# Designing a minibinder for a bacterial nucleotidyltransferase family protein

Target sequence: MVKEQLLTDIENEPPNYITSKWVVERVPFIFNGDIELYIDWKERLSLLIGVDSKSIVFTGSSAVGFSLNPEKNFKPFDESSDVDVAIISTHYFNISWHYLRNIGTDLFRLKPKEKNAIDDHRQRLIYWGTIATDKIVQLLPFGKKWVDAIDNMRTIEPTKDREINFRIYKDFEALRSYQTGSIKKLKDTLLKP

Starting binder: GEELEDFRRDPDGRFVLDFDKDDPNPDERFLEFRDQFRRRFGDSEEAQRIFSNLYNEFLELFQ

Modelled complex:
């Protein structure tokens, strides 16, 4: 079973290898082995937002088949689950960072969730080379384009009617580091006496 | 140890930015600094906290 295989790997393999096997080198779980659907899905998104298909990587439970968050007790991926998609783009990362750096007093006009997200970027996510767009995508200079793209992708399988969350990574090193860090924390939590 | 060009320690040992306020390309330089800092100091919570303080200093200089 997928869960048993991952737990065996967590016990026996280095976190970086687990990242490769379950996230970076994987046909995501949500595609149910249909590599052609996966290829077509990525090509559609790549045209909508102007990135190479190789720079689109599924993460989270949609990639793995269940949640890797210890607080969710390995909740299986199901029809209610969000889809987390990494977009590797130095271009989009730099535009996003420039917006966040220049926001100034416009911060006072934002909703609490947006302000909290911007604070988290200042305290943590910029250092990791990532932008979590789910709370702030509509604020970004390319935001309308990305919201329209999300709405489009929500009309086709396997993401029909699902929440889709994009996370920008400045490069593949940033993606790998962030994902491996999460897996290392999971491994440490599960293997502690 | 070795220091990065874009910051220094003050007399109390705290990390502070060594950016010129008149830098013509502060945004690009700061992102290069972020890359160098992370390569040297890694991803510990301490490194992240120090970087966050330097980022806030950058914002005060260039906002």
């Amino acid at each position: 079973m997928v869960k048993e295989q991952l737990l065996t790997d967590i016990e026996n393999e280095p976190p970086n290898y687990i990242t490769s096997k379950w996230v970076v080198e994987r046909v995501p779980f949500i595609f149910n082995g249909d590599i052609e659907l996966y290829i077509d899905w990525k090509e559609r998104l790549s045209l909508l937002i102007g990135v190479d298909s190789k720079s689109i990587v599924f993460t989270g439970s949609s990639a793995v088949g269940f949640s890797l968050n210890p607080e969710k007790n390995f909740k299986p991926f199901d029809e209610s689950s969000d889809v987390d998609v990494a977009i590797i783009s130095t271009h989009y990362f730099n535009i996003s960072w420039h917006y966040l750096r220049n926001i100034g007093t416009d911060l006072f006009r934002l909703k609490p969730k947006e302000k909290n997200a911007i604070d988290d970027h200042r305290q943590r996510l910029i250092y990791w080379g990532t932008i979590a767009t789910d709370k702030i995508v509509q604020l970004l200079p390319f935001g309308k384009k990305w919201v329209d793209a999300i709405d489009n992708m929500r009309t086709i399988e396997p993401t029909k009617d699902r929440e889709i969350n994009f996370r920008i990574y400045k490069d593949f090193e940033a993606l790998r580091s962030y994902q491996t860090g999460s897996i290392k924390k999971l491994k440490d939590t599960l293997l502690k006496p | 140890g070795e220091e990065l060009e874009d910051f220094r320690r003050d007399p109390d040992g705290r990390f502070v930015l060594d950016f010129d306020k008149d830098d013509p390309n502060p945004d690009e330089r700061f992102l290069e600094f972020r890359d160098q800092f992370r390569r040297r100091f890694g991803d510990s919570e301490e490194a992240q906290r120090i970087f966050s303080n330097l980022y806030n200093e950058f914002l005060e200089l260039f906002q």

Every structure and outcome here reflects a computed prediction of the interface rather than a laboratory measurement.

## The two helices

The first design made the change Q48R in the binder's second helix, where glutamine had rested against the target's Y127. Introduced into this binder, it was a predicted improvement for binding, and the design became the incumbent, the best so far and the basis for further changes. R48 hydrogen-bonded to the backbone of target Q123 and lay against R124, Y127 and W128. Arginine's greater reach probably let it cover the aromatic rings while donating a hydrogen bond.

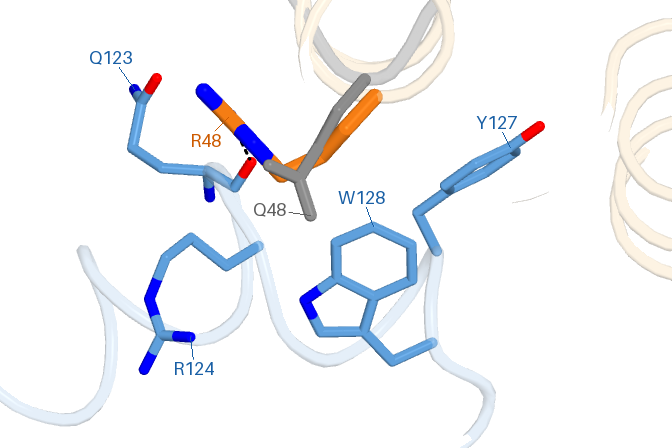
Q48R, with the old side chain in gray, the new one in orange, and target Q123, R124, Y127 and W128 in blue. Only one of the repeated predictions is pictured each time, with dashes for its possible hydrogen bonds; some don't hold up in repeat predictions, and the text doesn't count them.

Next came R34Q and R39N in the first helix, with N56Y in the second. R34 had hydrogen-bonded to the target backbone at I126 and Y127, R39 had lacked a steady contact, and N56 had grazed target Q123. Together they stabilized the modelled complex, giving a new incumbent. Q34 hydrogen-bonded to target W97 and the I126 backbone, N39 brushed E173, and Y56 packed against R122 and Q123. The binder's R38 gained a bond to the Y127 backbone but lost its salt bridge to E173. The added packing and rearranged bonds may have helped, but no change was tested alone.

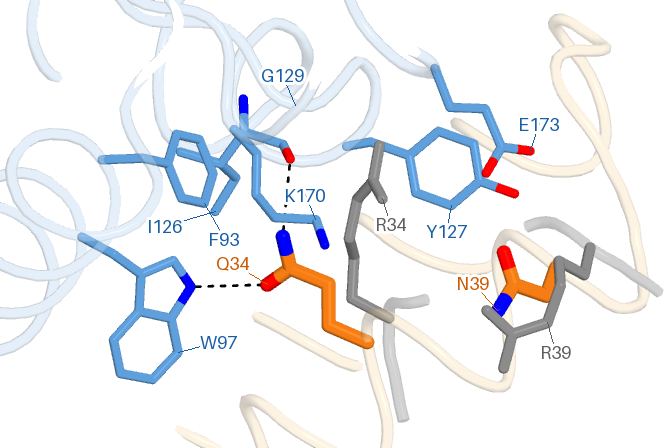
R34Q and R39N near target W97, I126, Y127, K170 and E173.

Y55F removed the hydroxyl from a second-helix ring that lay against target R122 and I126. The predicted grip neither tightened nor loosened, and the incumbent stayed. F55 kept both contacts and also touched target W97, suggesting that the hydroxyl was dispensable.

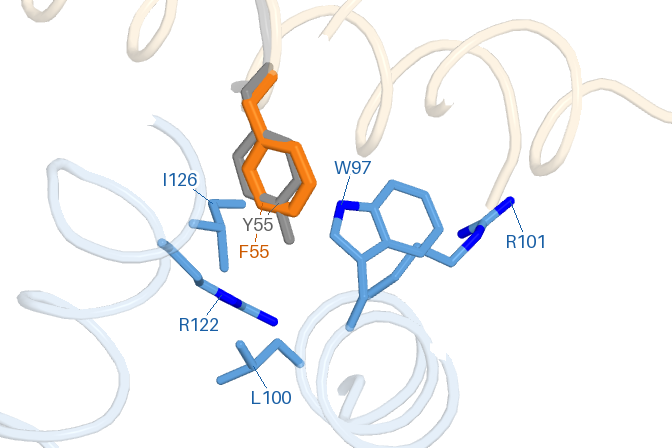
Y55F among target W97, R101, R122 and I126.

F37R, Y56H and F62W were then combined. The binder's F37 had leaned on target Y127, Y56 had covered R122 and Q123, and F62, near the C-terminus, had hydrogen-bonded through its backbone to R101. The trio greatly impaired predicted binding and was discarded. No reliable binding arrangement emerged, so the fault could not be assigned, although exchanging a hydrophobic ring for a charge at 37 was one plausible cause.

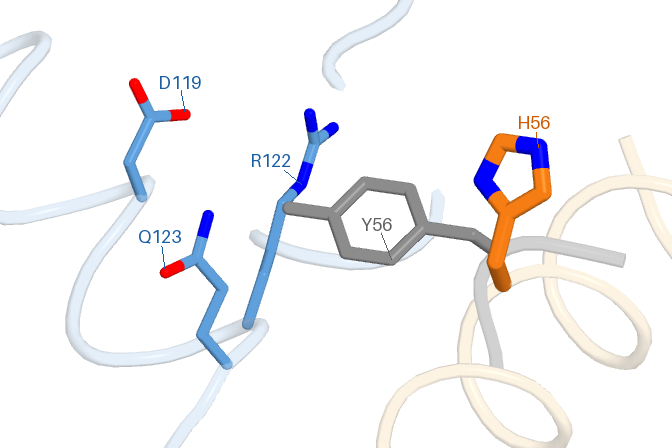
Y56H near target D119, R122 and Q123.

A47M lengthened a second-helix side chain that touched target Y127. Under this change, computed affinity hardly moved, and the incumbent stood. M47 found no lasting contact, so its extra length apparently offered nothing.

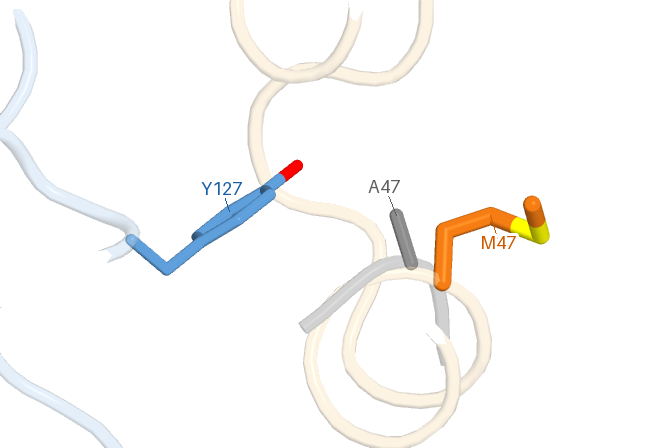
A47M beside target Y127.

## The loops and neighboring helix positions

F62S put a small polar residue at the binder position whose backbone bonded to target R101. It was a setback for predicted binding and was dropped. S62 had no steady contact, and the binder's S52 lost touch with target Q123. The lost bond had belonged to the backbone, so phenylalanine may have helped indirectly, by holding the chain's end in place.

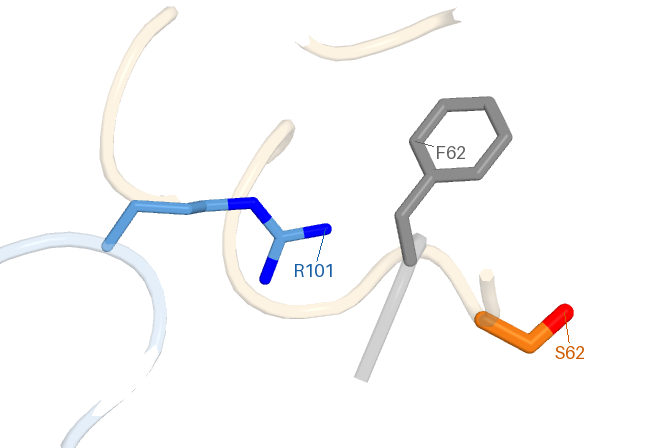
F62S near target R101.

S44D placed a negative charge in the loop between the binder's helices, where serine skimmed target W128. It left the modelled complex about as stable as before and was not kept. D44 also only skimmed W128, consistent with a peripheral position.

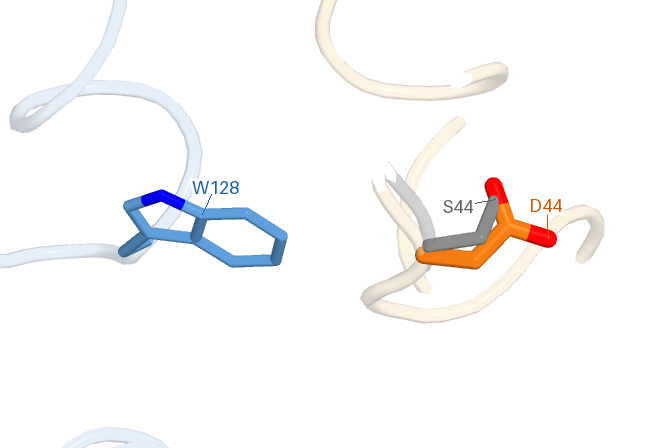
S44D near target W128.

The next design joined S44M, at that same edge, with R48S and Y56W. The binder's R48 had spanned target Q123, R124, Y127 and W128, and Y56 had contacted R122 and Q123. The predicted grip loosened sharply, and the incumbent remained. The complex could not be modelled with confidence. Serine was probably too short to replace R48, though the other changes may have contributed.

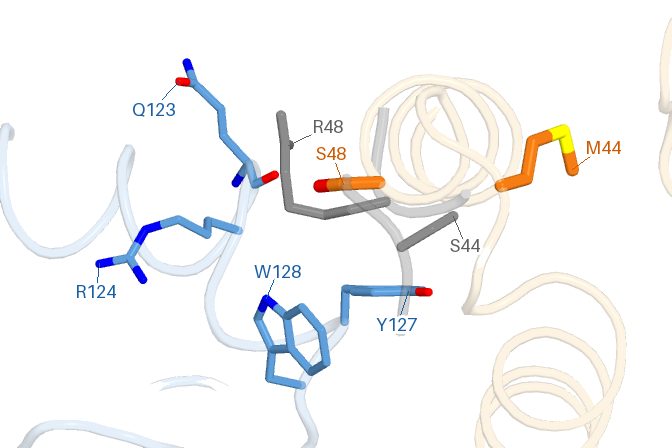
R48S and S44M with target Q123, R124, Y127 and W128.

D18N and D43R each removed an acid from a binder loop. D18 had no stable target contact, while D43 lay against target W128 and hydrogen-bonded to S177. When introduced together, they improved predicted binding, and this design became the incumbent. R43 retained those interactions and added a hydrogen bond to the W128 backbone and a salt bridge to target E173. N18 still made no steady contact. Placing a positive charge near E173 was the likelier explanation, although the two changes were never separated.

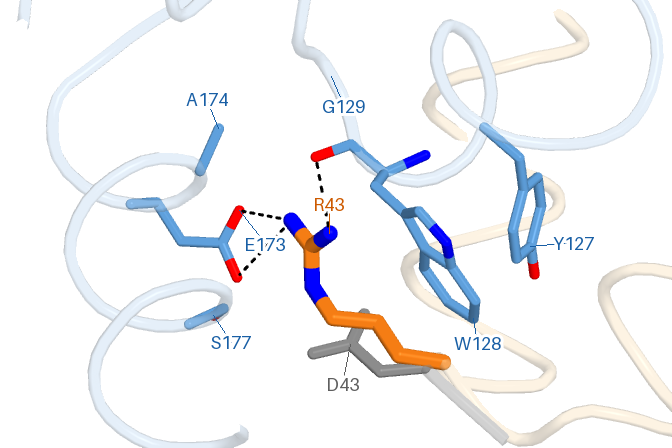
D43R with target W128, E173 and S177.

G42E and F62N altered two binder loop residues whose backbones hydrogen-bonded to target Y127 and R101, respectively. Computed affinity fell steeply, and the pair was rejected. No dependable model of the complex resulted. Glycine may have allowed a turn that glutamate could not adopt easily, but removing F62 had already proved costly in the predictions.

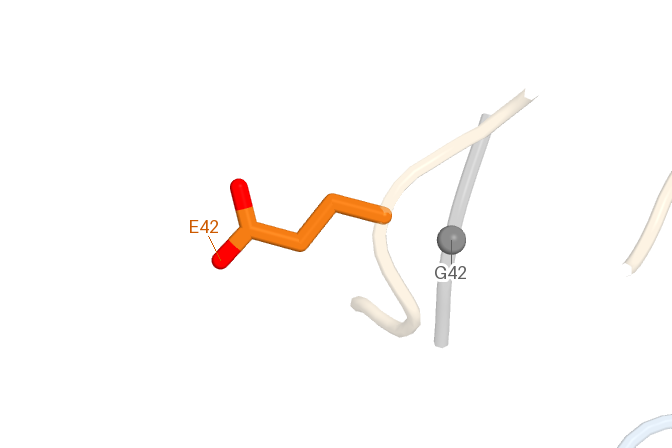
G42E, with no target residue close enough to be drawn.

## The faces toward target W97, R101 and Y127

F51L and Y55M replaced two rings on the binder's second helix. F51 had contacted target I126 and Y127, and Y55 had contacted W97, R122 and I126. The pair was a severe setback for predicted binding and was not retained. The binder's placement became uncertain. Both replacements were hydrophobic, suggesting that one or both sites also needed a ring's size and shape.

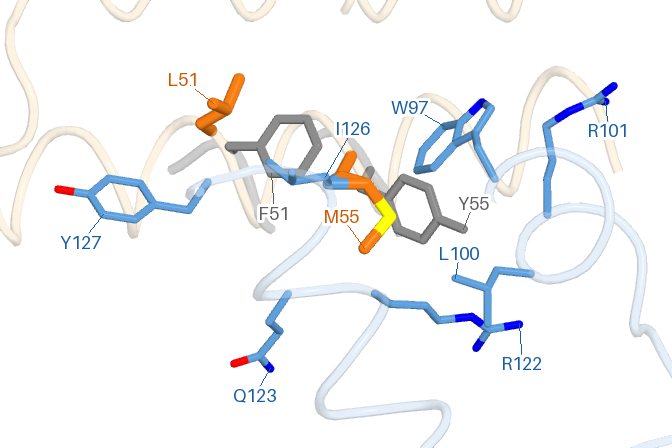
Y55M and F51L with target W97, R122, I126 and Y127.

L59Y enlarged a second-helix residue that nestled against target R101 and R122. It destabilized the modelled complex, so leucine stayed. Y59 only grazed those arginines and target G104. The longer, rigid side chain probably fitted less closely than leucine.

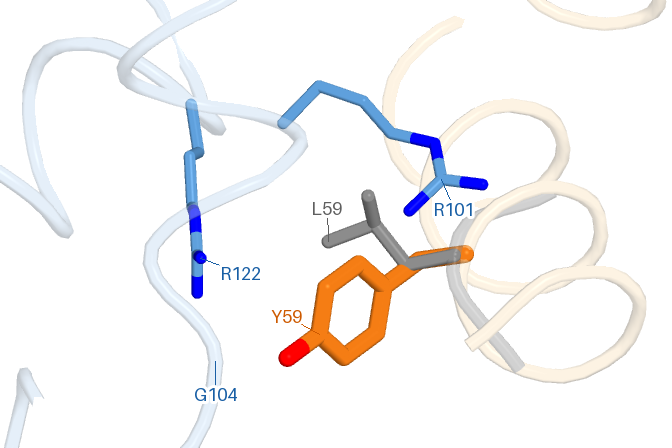
L59Y near target R101, G104 and R122.

F37T, F51M and F62Y changed three binder phenylalanines. The first two had pressed against target Y127, with F51 also reaching I126, and the third had made the backbone bond to R101. The predicted grip weakened greatly, and the incumbent was kept. With no trustworthy arrangement to inspect, the loss of two rings around Y127 was only a possible explanation.

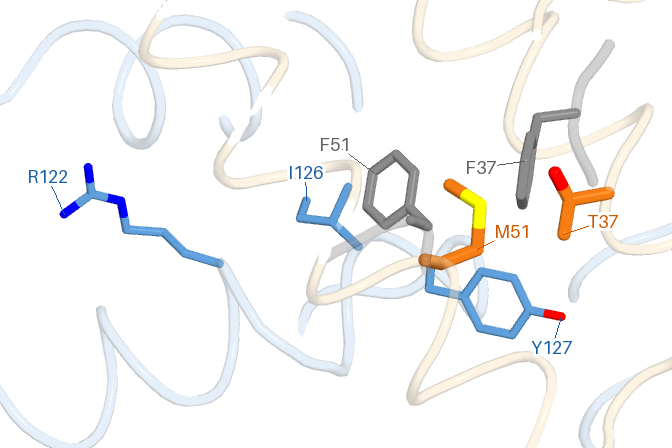
F51M and F37T with target R122, I126 and Y127.

L31V shortened a first-helix residue lying against target W97, while F51L again removed the ring beside I126 and Y127. Together they badly impaired predicted binding and were set aside. No convincing complex formed in the model. Smaller side chains could have left gaps at both sites, and this second loss involving F51L cast suspicion on it without isolating it.

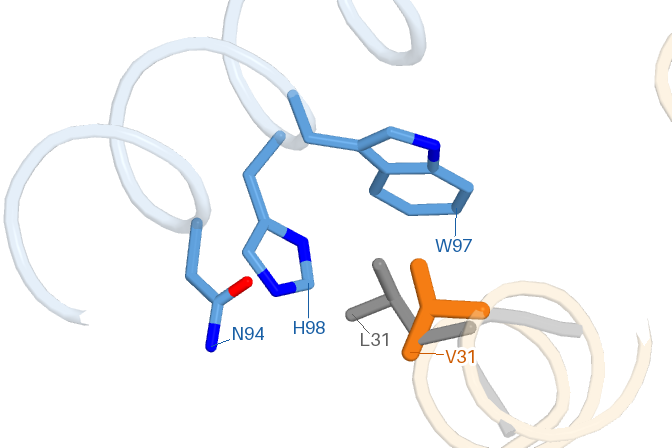
L31V, laid onto the earlier design's pose, near target N94, W97 and H98.

F30W and R48F followed. The binder's F30 had rested on target W97, while R48 had bonded to the Q123 backbone and covered R124, Y127 and W128. Under these changes, expected affinity dropped far below that of the incumbent, which stayed. The binding geometry was unresolved. Phenylalanine could not supply arginine's side-chain hydrogen bond, and tryptophan may have crowded position 30.

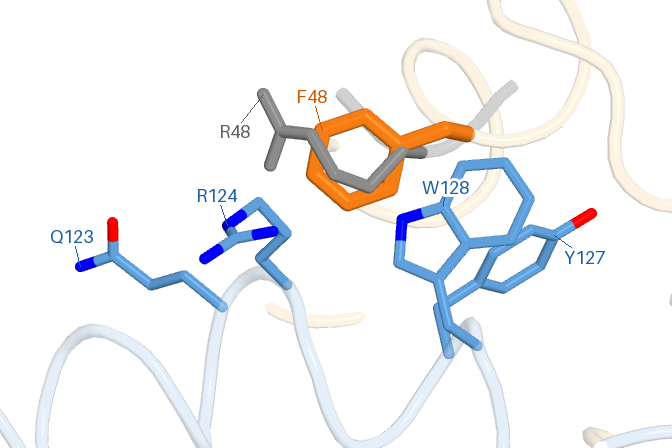
R48F with target Q123, R124, Y127 and W128.

Another design combined L31M, R43Q and R48K. The binder's L31 had touched target W97, R43 had engaged W128, E173 and S177, and R48 had reached Q123, R124, Y127 and W128. The combination was a large setback for predicted binding and was abandoned. M31 kept W97 and added target N94, but Q43 retained only W128 and K48 only Y127. The lost salt bridge and hydrogen bonds were the likely cause. Lysine preserved the charge at 48 without reproducing the contacts of arginine's broad, flat tip.

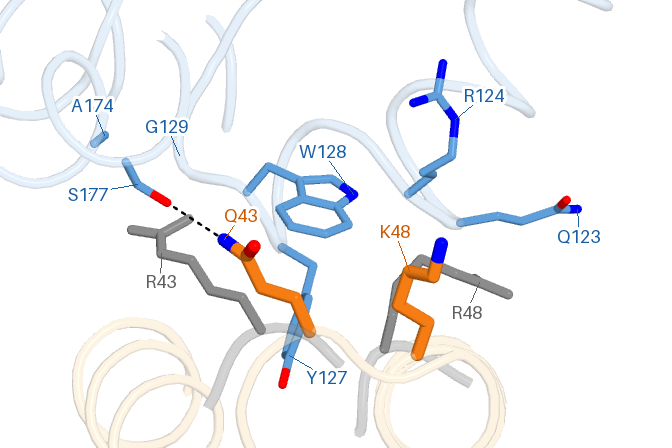
R43Q and R48K with target Q123, R124, Y127, W128 and S177.

F51I alone changed the binder ring that met target I126 and Y127. It strongly destabilized the modelled complex, so phenylalanine remained. I51 touched only Y127, while the binder's Q34 lost its bond to the I126 backbone and R48 lost contact with W128. The ring therefore seemed to support neighboring interactions too, consistent with the losses in designs carrying leucine or methionine here.

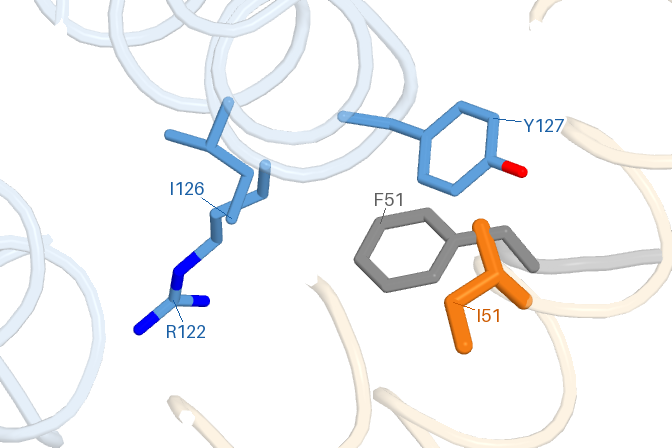
F51I with target R122, I126 and Y127.

Y55D substituted a short acid for the binder ring lying against target W97, R122 and I126. The predicted grip loosened drastically, and the change was rejected. The binder could not be placed reliably. Since phenylalanine had been tolerated, the likely problem was losing the ring and putting a charge beside hydrophobic residues, despite the nearby R122.

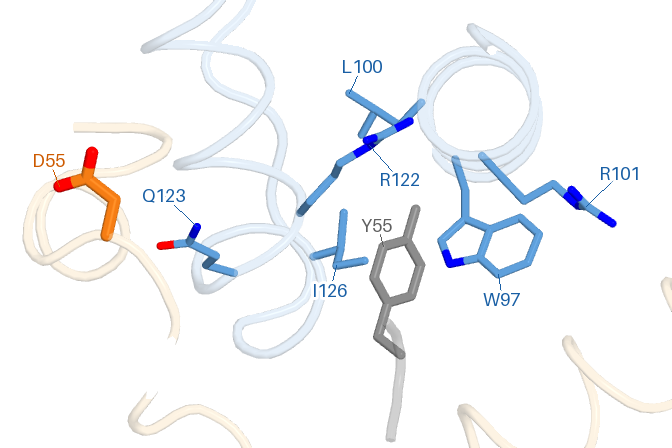
Y55D, laid onto the earlier design's pose, among target W97, R101, R122 and I126.

## What this target wanted from a binder

The best design carried D18N, R34Q, R39N, D43R, Q48R and N56Y. Its interface was modelled with confidence, and its predicted binding was far better than that of the starting binder.

Final binder: GEELEDFRRDPDGRFVLNFDKDDPNPDERFLEFQDQFRNRFGRSEEARRIFSNLYYEFLELFQ

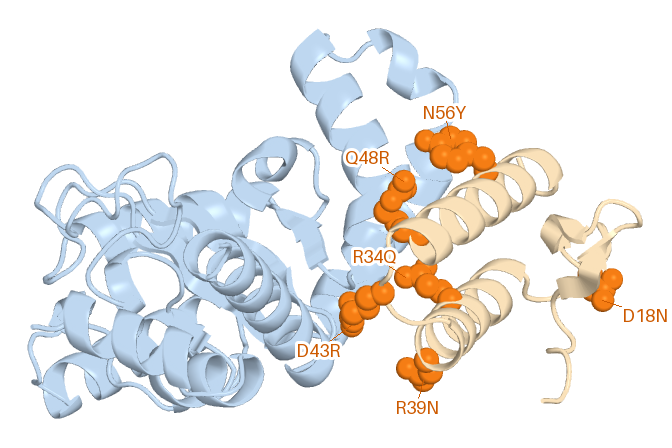
The final complex, with the target in pale blue, the binder in pale orange, and side chains that differ from the start as orange spheres.

The predictions favored close hydrophobic packing around target W97, I126 and Y127. The clearest preferences in the binder were phenylalanine at 51, tyrosine or phenylalanine at 55, leucine over tyrosine at 59, and phenylalanine over serine at 62. F30, L31, F37, Y56 and F58 added packing, though their individual importance was not established.

Around this patch, the predictions favored arginine at binder position 48, reaching the target's Q123 backbone and W128, and, less certainly, at 43, pairing with E173. The binder's Q34, R38 and G42 supplied further hydrogen bonds, while D27 and D35 formed salt bridges with target R101 and K170. Positions 44 and 47 each tolerated a change without gain.

The changes to avoid were those that removed the ring at 51 or 55, enlarged L59 or replaced F62. Every design that gave up G42, R43 or R48 also had much weaker predicted binding, although each carried other changes as well.